# Shaping an antibody interface against the Rrp4 S1 domain

The target is the S1 motif domain of exosome complex component Rrp4 from Methanothermus fervidus: NDSVIGKVVDVKFARWIVDIRSPYSAILPVSEVIDKGKKNLEEIFGIGDTLFLKIIEVDEVKKVKLGLH

The starting antibody Fv has these heavy and light chains: VH: EVQLVQSGAEVKKPGESLKISCKGSGYNFANNDIGWVRQMPGKGLEWMGIIHPYLSLIRYSPSFQGQVTISADKSITTAYLQWSSLKASDTAMYYCARTENEASPYYDHWGQGTLVTVSS VL: DIVMTQTPLSSPVTLGQPASISCRSSQSLNLRIRDGGLYWLQQRPGQPPRLLIYEASNRLSGVPDRFSGSGAGTDFTLKISRVEAEDVGVYYCMQDDKSPDTFGGGTKVEIK

Predicted structure:
Amino acid sequence: NDSVIGKVVDVKFARWIVDIRSPYSAILPVSEVIDKGKKNLEEIFGIGDTLFLKIIEVDEVKKVKLGLH
Amino acid sequence: EVQLVQSGAEVKKPGESLKISCKGSGYNFANNDIGWVRQMPGKGLEWMGIIHPYLSLIRYSPSFQGQVTISADKSITTAYLQWSSLKASDTAMYYCARTENEASPYYDHWGQGTLVTVSS
Amino acid sequence: DIVMTQTPLSSPVTLGQPASISCRSSQSLNLRIRDGGLYWLQQRPGQPPRLLIYEASNRLSGVPDRFSGSGAGTDFTLKISRVEAEDVGVYYCMQDDKSPDTFGGGTKVEIK
């Protein structure tokens, strides 16, 4: 339910790695962005892009799952 | 609980086709990746490739590109590894492993392995 | 491809004594904070691999605290503080920082 501004710092096979200026590791999984079909993830969001995102979950190993609004 | 259950051992002859399976349960199969790993007898682990079932996005190791086909059927939560024409050098143990995309560590769950033996 | 070099190839250890396994990558890993692409796997005899350590130093839930990982850049270490009989097996480092994923050659830990 919280919002955060983050910068894409890496693009993995099925997720973006996002720096949210926090000690927590943050990811934006492809499932939160793409409904279906084949996509080149870097064509959607690339390294250096600044995104306004919502925090969906923080798990027990301090990983943050992000999503779109 | 997350589980990956692979199909049973196979004994085949060179030139035959084969499709082995890895059924995932206890998690969102479509949104998490399945990777395939080969272990030749007495040898180490080799990454073969990975699939995102929902997007049908596939990436192969250069060593295996064109040698195998990775696929998935998300309606039955199953990933596949297949050969159109087996060689004796394909004799190995094959593992599937889940790659968590949404919050958990990479390769956190592994199947039990499928032994493929290819001999005359 | 990133080459992962493990030493030693074999580590016979007296029960209750420590073991130390080294993994060196051909390129620096962990270029980005908190997404370090270095993992340690255990493969007991006759079993599939099992994830022990992720992000170079974080133990997966349920892994005994006698296992610890450390390192950064190109040099990584797995330590077992007091080897038990159940620790016999082959240990692999793995990186997923750059495609393709690559494994070290493995280190066999055995009781002498």
């Amino acid at each position: 339910n919280d919002s955060v501004i983050g910068k894409v710092v890496d693009v993995k096979f099925a997720r973006w790695i996002v720096d949210i200026r926090s000690p927590y590791s943050a990811i934006l999984p492809v499932s939160e962005v793409i409904d279906k079909g084949k996509k080149n993830l870097e064509e959607i969001f690339g390294i250096g892009d600044t995104l306004f995102l919502k925090i969906i979950e923080v798990d027990e190993v301090k990983k943050v799952k992000l999503g779109l609004h | 609980e997350v589980q990956l259950v692979q199909s049973g051992a196979e004994v085949k002859k060179p030139g035959e086709s084969l499709k082995i399976s890895c059924k995932g349960s206890g998690y969102n199969f479509a949104n998490n990746d399945i990777g395939w790993v080969r272990q030749m007898p007495g040898k180490g682990l080799e990454w073969m490739g990975i699939i995102h079932p929902y997007l049908s996005l596939i990436r192969y190791s250069p060593s295996f590109q064109g040698q195998v086909t990775i696929s998935a059927d998300k309606s039955i939560t199953t990933a596949y590894l297949q050969w159109s024409s087996l060689k004796a050098s394909d004799t190995a143990m094959y593992y599937c492993a889940r790659t968590e995309n949404e919050a958990s560590p990479y390769y956190d769950h592994w199947g039990q392995g499928t032994l493929v033996t290819v001999s005359s | 491809d990133i080459v992962m070099t493990q030493t030693p190839l074999s580590s016979p250890v007296t029960l209750g004594q420590p073991a130390s396994i080294s993994c060196r990558s051909s390129q620096s890993l962990n270029l980005r904070i908190r997404d370090g692409g270095l993992y340690w796997l255990q493969q007991r005899p006759g079993q599939p691999p099992r994830l022990l350590i992720y992000e170079a130093s974080n133990r997966l839930s349920g892994v005994p605290d006698r296992f610890s990982g450390s390192g950064a850049g190109t040099d990584f270490t797995l330590k077992i503080s007091r080897v038990e009989a159940e620790d016999v097996g082959v240990y692999y480092c793995m990186q997923d920082d750059k495609s393709p994923d690559t494994f070290g050659g493995g280190t066999k830990v055995e009781i002498k």

At the outset, heavy-chain residues surround target F13 and reach target V30, I34 and K36. CDR-H3 lies against target P29, D59 and K65, while CDR-L1 meets target V9, I17 and P23.

Numbering is sequential along each chain, and each step is compared with the reference, the best design so far. All structures and outcomes here come from calculation, not from measurement.

## 1. Heavy 33

What does D to Y at heavy position 33 do? It is predicted to impair binding. The aspartate rests against target F13, whereas the tyrosine cannot be placed reliably, so the cause is uncertain. The starting design remains the reference.

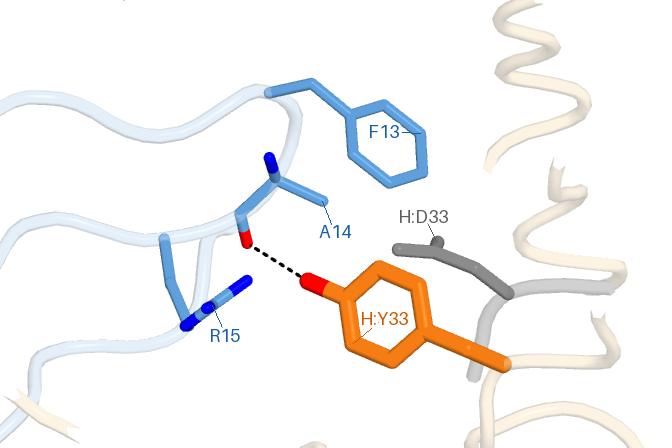
Heavy D (gray) to Y (orange) at position 33, with target F13, A14 and R15 in blue. Throughout, dashed lines are the polar contacts of just the one model drawn; the description keeps to bonds found in a majority of the models.

## 2. Heavy 106, light 32 and 54

What follows from Y to E at heavy position 106, R to M at light position 32 and Y to M at light position 54? Predicted binding hardly moves, and none is kept. Heavy E106 forms salt bridges with target R15 and K63, and light M54 adds contact with target K63. Light M32 loses arginine's hydrogen bond to the target V9 backbone, so gains and losses may cancel.

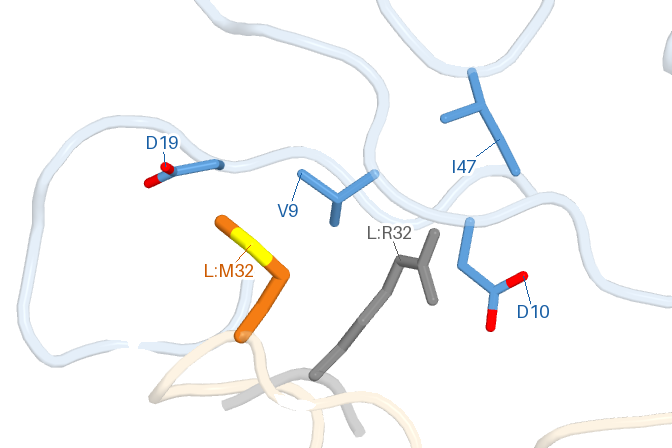
Light R to M at position 32, near target V9 and D10.

## 3. Light 97

Does D to N at light position 97 matter? The calculation rates it about the same, so the reference stands. The replacement removes a negative charge near target D10, but asparagine only grazes target K12, and heavy Y54 loses its hold on target D35.

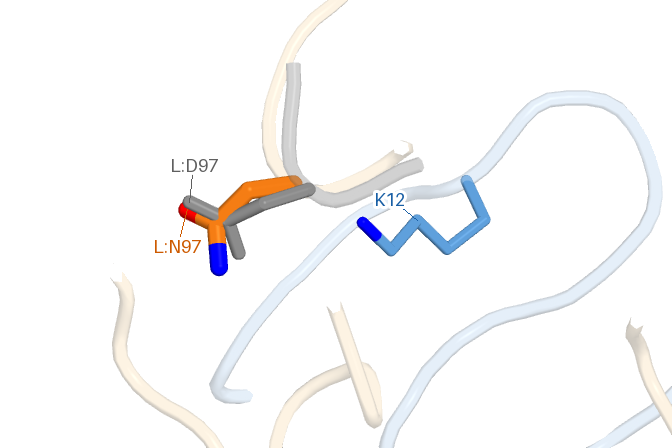
Light D to N at position 97, beside target K12.

## 4. Heavy 55, light 32 and 34

How about L to N at heavy position 55, R to I at light position 32 and R to G at light position 34? Predicted binding is essentially unchanged, and the reference stays. Heavy N55 gives up leucine's packing against target V30, I34 and K36, and the light arginines' hydrogen bonds to the target backbone at V9 and P23 vanish. The contacts do not explain why this costs so little.

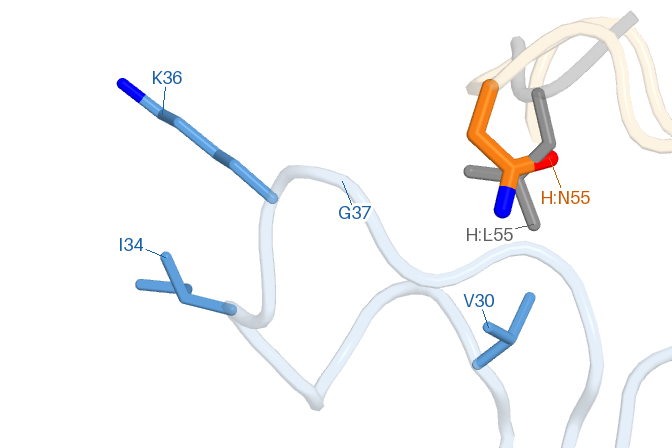
Heavy L to N at position 55, with target V30, I34 and K36.

## 5. Light 35

What comes of D to Q at light position 35? The modelled interface fares about as before, so aspartate stays. Glutamine leaves target I17 and merely brushes target S25, finding no firm partner for its longer side chain.

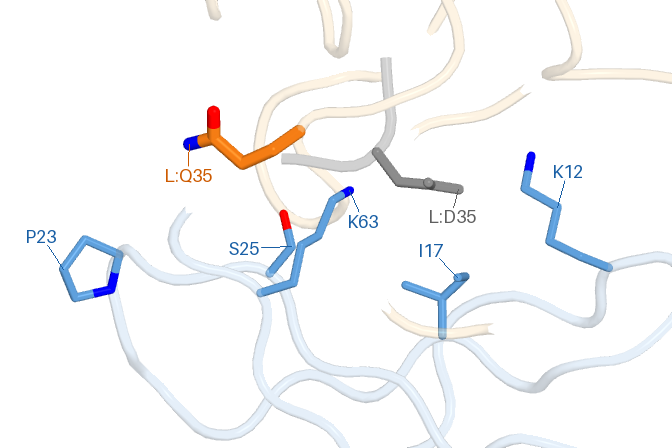
Light D to Q at position 35, near target I17 and S25.

## 6. Heavy 55 and 103, light 35

What happens with L to F at heavy position 55, A to L at heavy position 103 and D to N at light position 35? Together they are predicted to boost binding greatly, and all three enter the reference.

Heavy F55 keeps leucine's contacts and adds target S31 and D35. Where heavy A103 met only target D59, leucine lies against target I27, K63 and K65; lysines offer long hydrocarbon stems as well as charged tips. Light N35 keeps target I17, adds target I27 and hydrogen-bonds to target R15. Broader nonpolar packing probably helps, though this step isolates no single replacement.

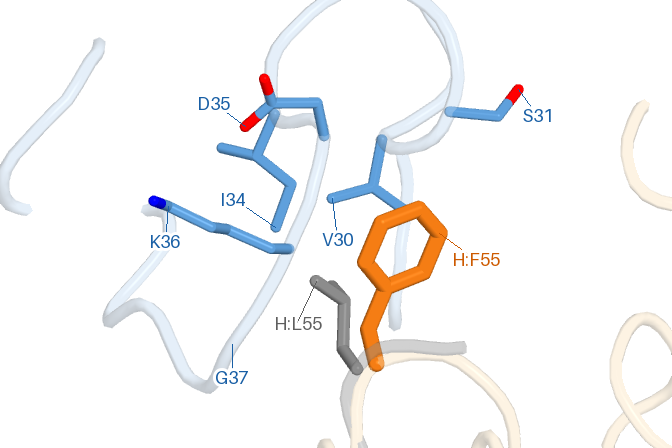
Heavy L to F at position 55, with target V30, S31, I34, D35 and K36.

## 7. Heavy 52

How does H to Y at heavy position 52 fare? The modelled interface deteriorates sharply, and histidine stays. Tyrosine keeps target F13 and adds target A14 and V30, but heavy L57 loses target A14, V30 and L41. The larger ring may be displacing its neighbor.

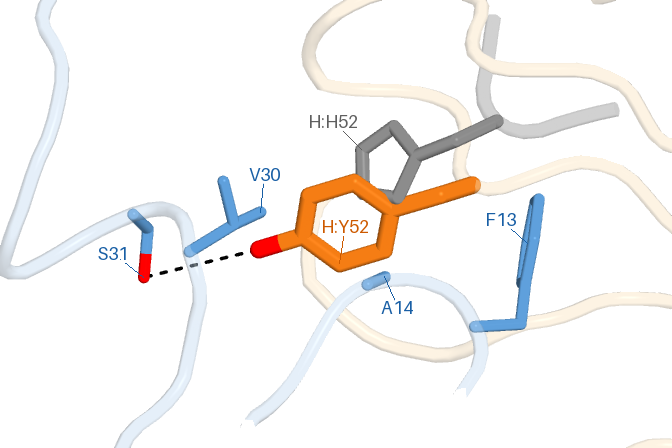
Heavy H to Y at position 52, with target F13, A14 and V30.

## 8. Light 35

And N to Y at light position 35? This is predicted to improve binding and joins the reference. Tyrosine preserves the hydrogen bond to target R15 and contact with target I17 and I27, while also lying against target K12 and R15. Heavy D33 gains a salt bridge to that arginine, and light I33 reaches target I17. A ring with a polar tip seems well suited to this mixed nonpolar and basic patch.

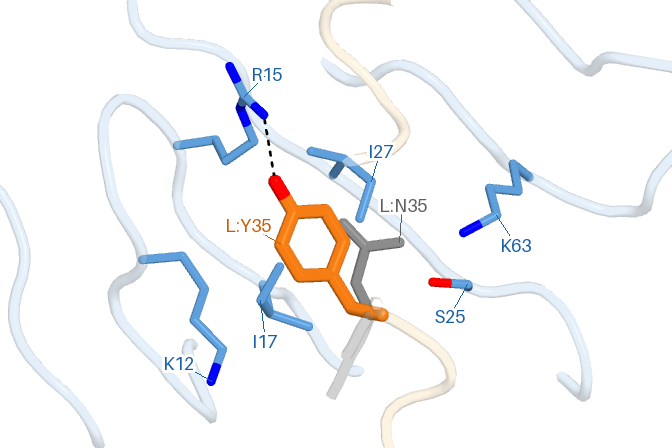
Light N to Y at position 35, among target K12, R15, I17 and I27.

## 9. Light 33

What is the effect of I to V at light position 33? It is strongly disfavored by the calculation and is dropped. Isoleucine touches target I17 and bonds through its backbone to target S25; valine holds neither. The salt bridge from heavy D33 to target R15 also goes, suggesting that one missing carbon can unsettle a wider region.

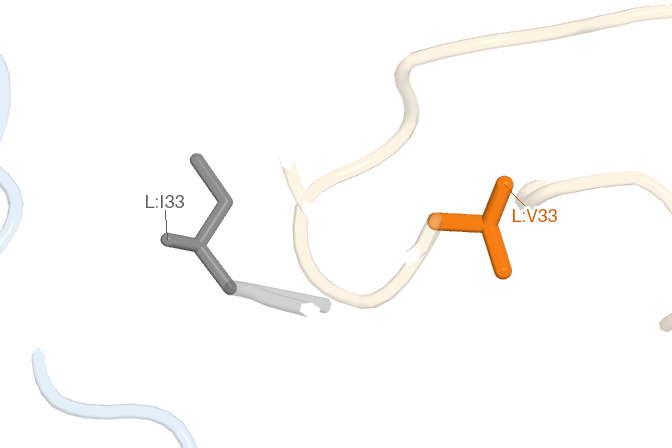
Light I to V at position 33, with the old binder laid onto the new pose.

## 10. Heavy 51, 57 and 105

What if the heavy chain takes I to W at position 51, L to Y at position 57 and P to Q at position 105? The set is predicted to diminish binding greatly and is not kept. Heavy W51 has no stable target contact, and heavy Q105 only skims the surface. Heavy Y57 trades target V30 for K39 and L41. Added bulk may distort CDR-H2, but the blame cannot be apportioned.

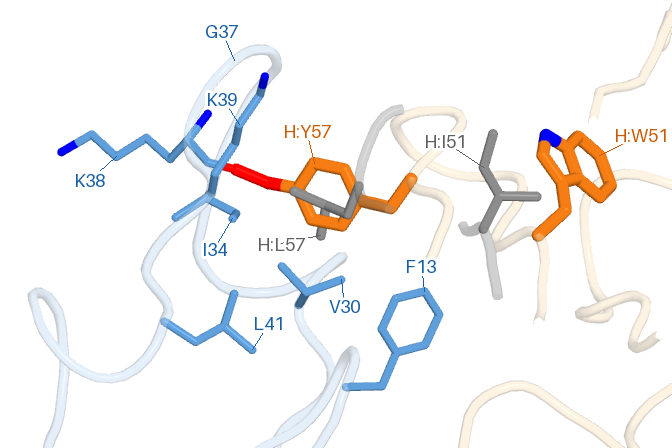
Heavy L to Y at position 57 and I to W at position 51, near target F13, V30, K38 and L41.

## 11. Heavy 105

Where does P to F at heavy position 105 lead? The modelled interface deteriorates, so proline remains. Proline scarcely meets target R15, while phenylalanine covers target K12, R15 and I17. Light Y35 then loses its grip on target R15, so the two rings probably compete for one patch.

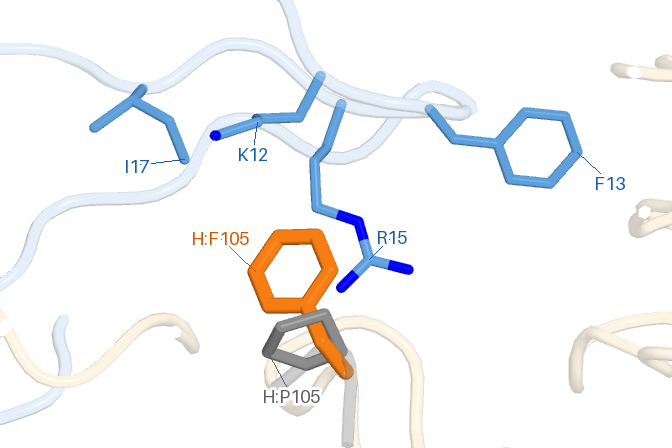
Heavy P to F at position 105, with target K12, R15 and I17.

## 12. Heavy 56 and 104, light 97

What results from S to Y at heavy position 56, S to D at heavy position 104 and D to S at light position 97? They are predicted to impair binding severely and are discarded. Heavy Y56 reaches target K38, but heavy D104 finds no partner. Light S97 lacks the salt bridge that aspartate now makes with target K12, and heavy D33 loses its bridge to target R15. Lost charge pairing may contribute.

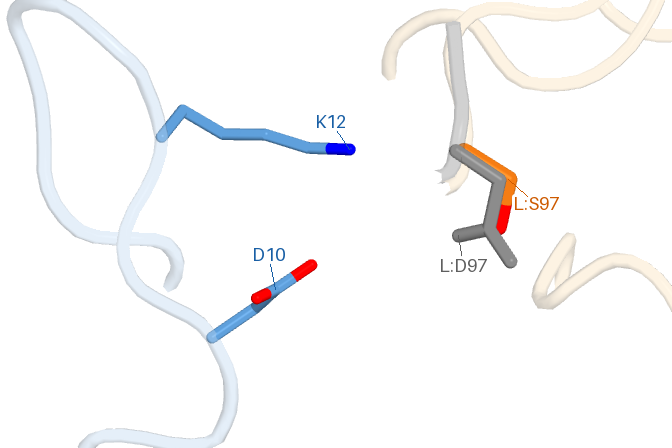
Light D to S at position 97, beside target D10 and K12.

## 13. Heavy 50, 54 and 102

How does the heavy chain take I to M at position 50, Y to H at position 54 and E to D at position 102? The calculation strongly disfavors them, leaving the reference intact. Heavy M50 still meets target F13, and heavy H54 bonds to the target D35 backbone. Heavy D102 keeps the salt bridge to target K65 but loses the hydrogen bond to target S31, perhaps through shorter reach. Heavy D33 also parts from target R15.

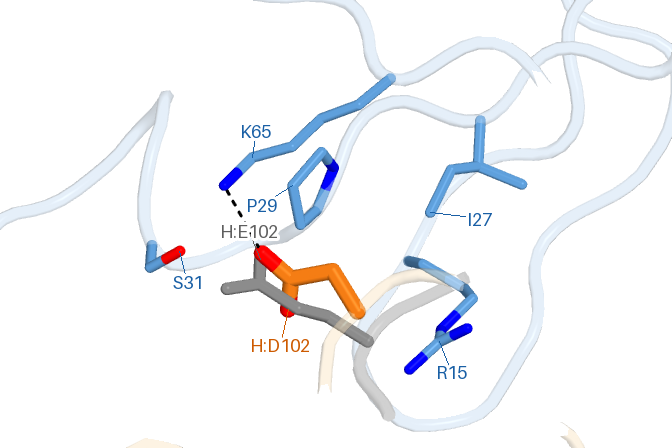
Heavy E to D at position 102, with target R15, P29, S31 and K65.

## 14. Heavy 100

What about E to Y at heavy position 100? The modelled interface improves, giving a new reference. Glutamate has no lasting target contact, whereas tyrosine rests on target E60 and hydrogen-bonds to it. Heavy N101 and L103 also engage target D59. A neutral hydrogen-bond donor plausibly suits this acidic stretch better than another negative charge.

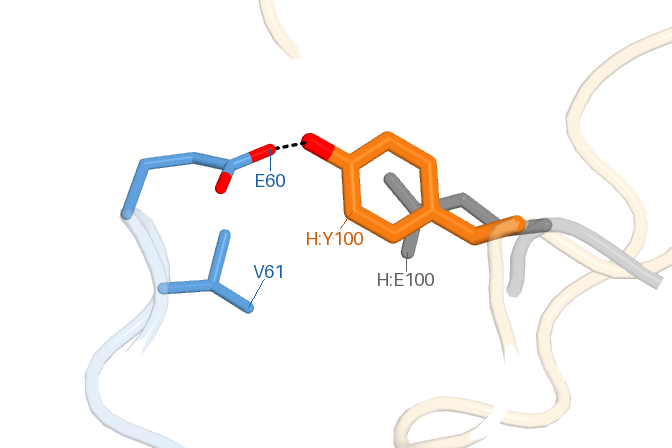
Heavy E to Y at position 100, near target E60 and V61.

## 15. Heavy 55

What does the reversal, F to L at heavy position 55, do? Predicted binding stays level, and phenylalanine is retained. Leucine still covers target V30, I34 and D35, though not S31 or K36. This suggests that the gain in step 6 owes more to the other two replacements.

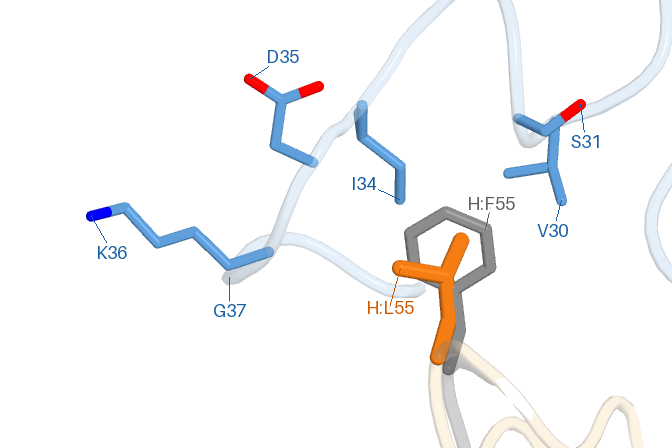
Heavy F to L at position 55, with target V30, I34 and D35.

## 16. Heavy 103, light 33 and 35

How do L to W at heavy position 103, I to A at light position 33 and Y to W at light position 35 combine? The modelled interface deteriorates markedly, and none is adopted. Heavy W103 adds target E57 and a bond to the target K63 backbone. However, light A33 nearly loses target I17, and light W35 abandons target K12, R15 and I27 for V9 and D10. The light-chain losses may outweigh any gain.

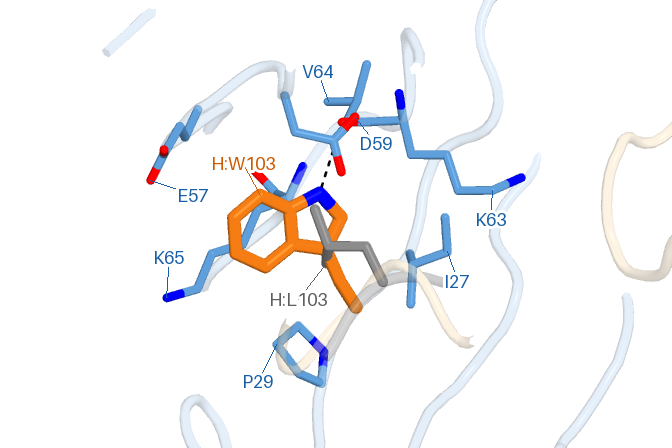
Heavy L to W at position 103, with target I27, E57, K63 and K65.

## 17. Heavy 58 and 104, light 34

What follows I to Y at heavy position 58, S to Q at heavy position 104 and R to S at light position 34? They are predicted to diminish binding, so the reference holds. Heavy Y58 remains marginal, and heavy Q104 gains a hydrogen bond to target D59. Light S34 keeps its backbone bonds but loses arginine's bond to target P23, and heavy D33 loses target R15. No single cause is isolated.

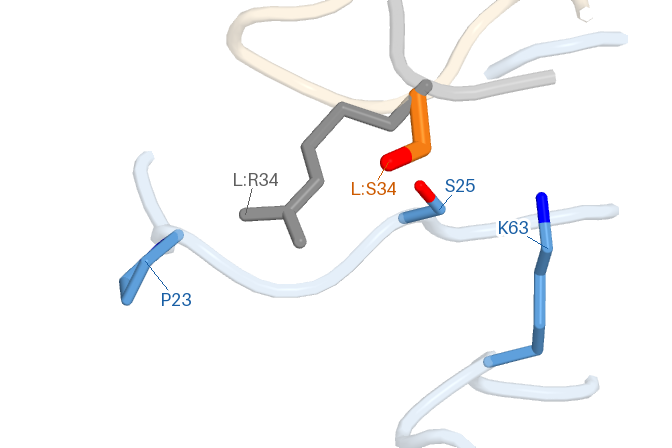
Light R to S at position 34, with target P23, S25 and K63.

## 18. Heavy 103

How is L to K at heavy position 103 judged? It is predicted to impair binding substantially, and leucine stays. Lysine forms a salt bridge with target E57 but leaves target I27, D59, K63 and K65, while heavy Y100 and N101 lose their hydrogen bonds to the target. A positive charge probably sits poorly beside the target lysines.

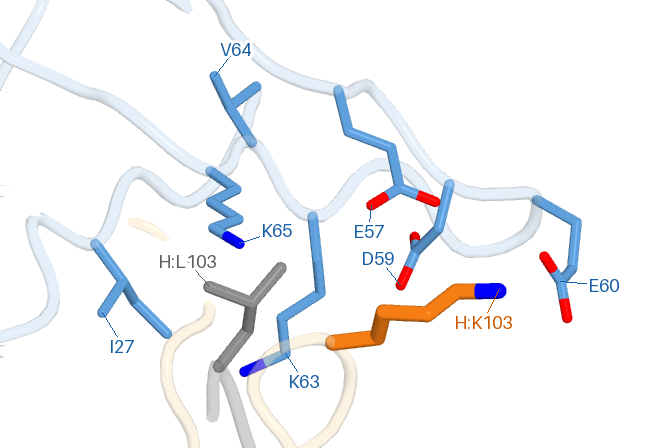
Heavy L to K at position 103, with target I27, E57, K63 and K65.

## What this target wants from a binder

The best design carries the replacements of steps 6, 8 and 14, ending with heavy F55, Y100 and L103 and light Y35. Its interface is modelled with confidence, and it is predicted to bind far better than the start: VH: EVQLVQSGAEVKKPGESLKISCKGSGYNFANNDIGWVRQMPGKGLEWMGIIHPYFSLIRYSPSFQGQVTISADKSITTAYLQWSSLKASDTAMYYCARTYNELSPYYDHWGQGTLVTVSS VL: DIVMTQTPLSSPVTLGQPASISCRSSQSLNLRIRYGGLYWLQQRPGQPPRLLIYEASNRLSGVPDRFSGSGAGTDFTLKISRVEAEDVGVYYCMQDDKSPDTFGGGTKVEIK

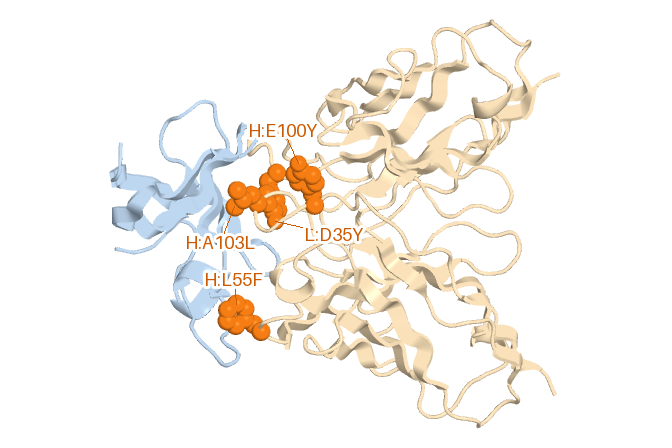
The final complex, with the target pale blue, the binder pale orange and side chains that differ from the start as orange spheres.

The predictions favor leucine at heavy 103 against target I27 and the nearby lysines, tyrosine at light 35 across target R15 and I17, and isoleucine at light 33. They also favor tyrosine at heavy 100 facing target E60. The preferred design pairs heavy D33, heavy E102 and light D97 with target R15, K65 and K12, respectively. Heavy 55 accepts either leucine or phenylalanine.

The predictions disfavor tyrosine at heavy 33 or 52 near target F13, phenylalanine at heavy 105, lysine at heavy 103 and a shorter side chain at light 33. Overall, they tend to reward new contacts that leave the neighboring ones in place, especially those around target R15.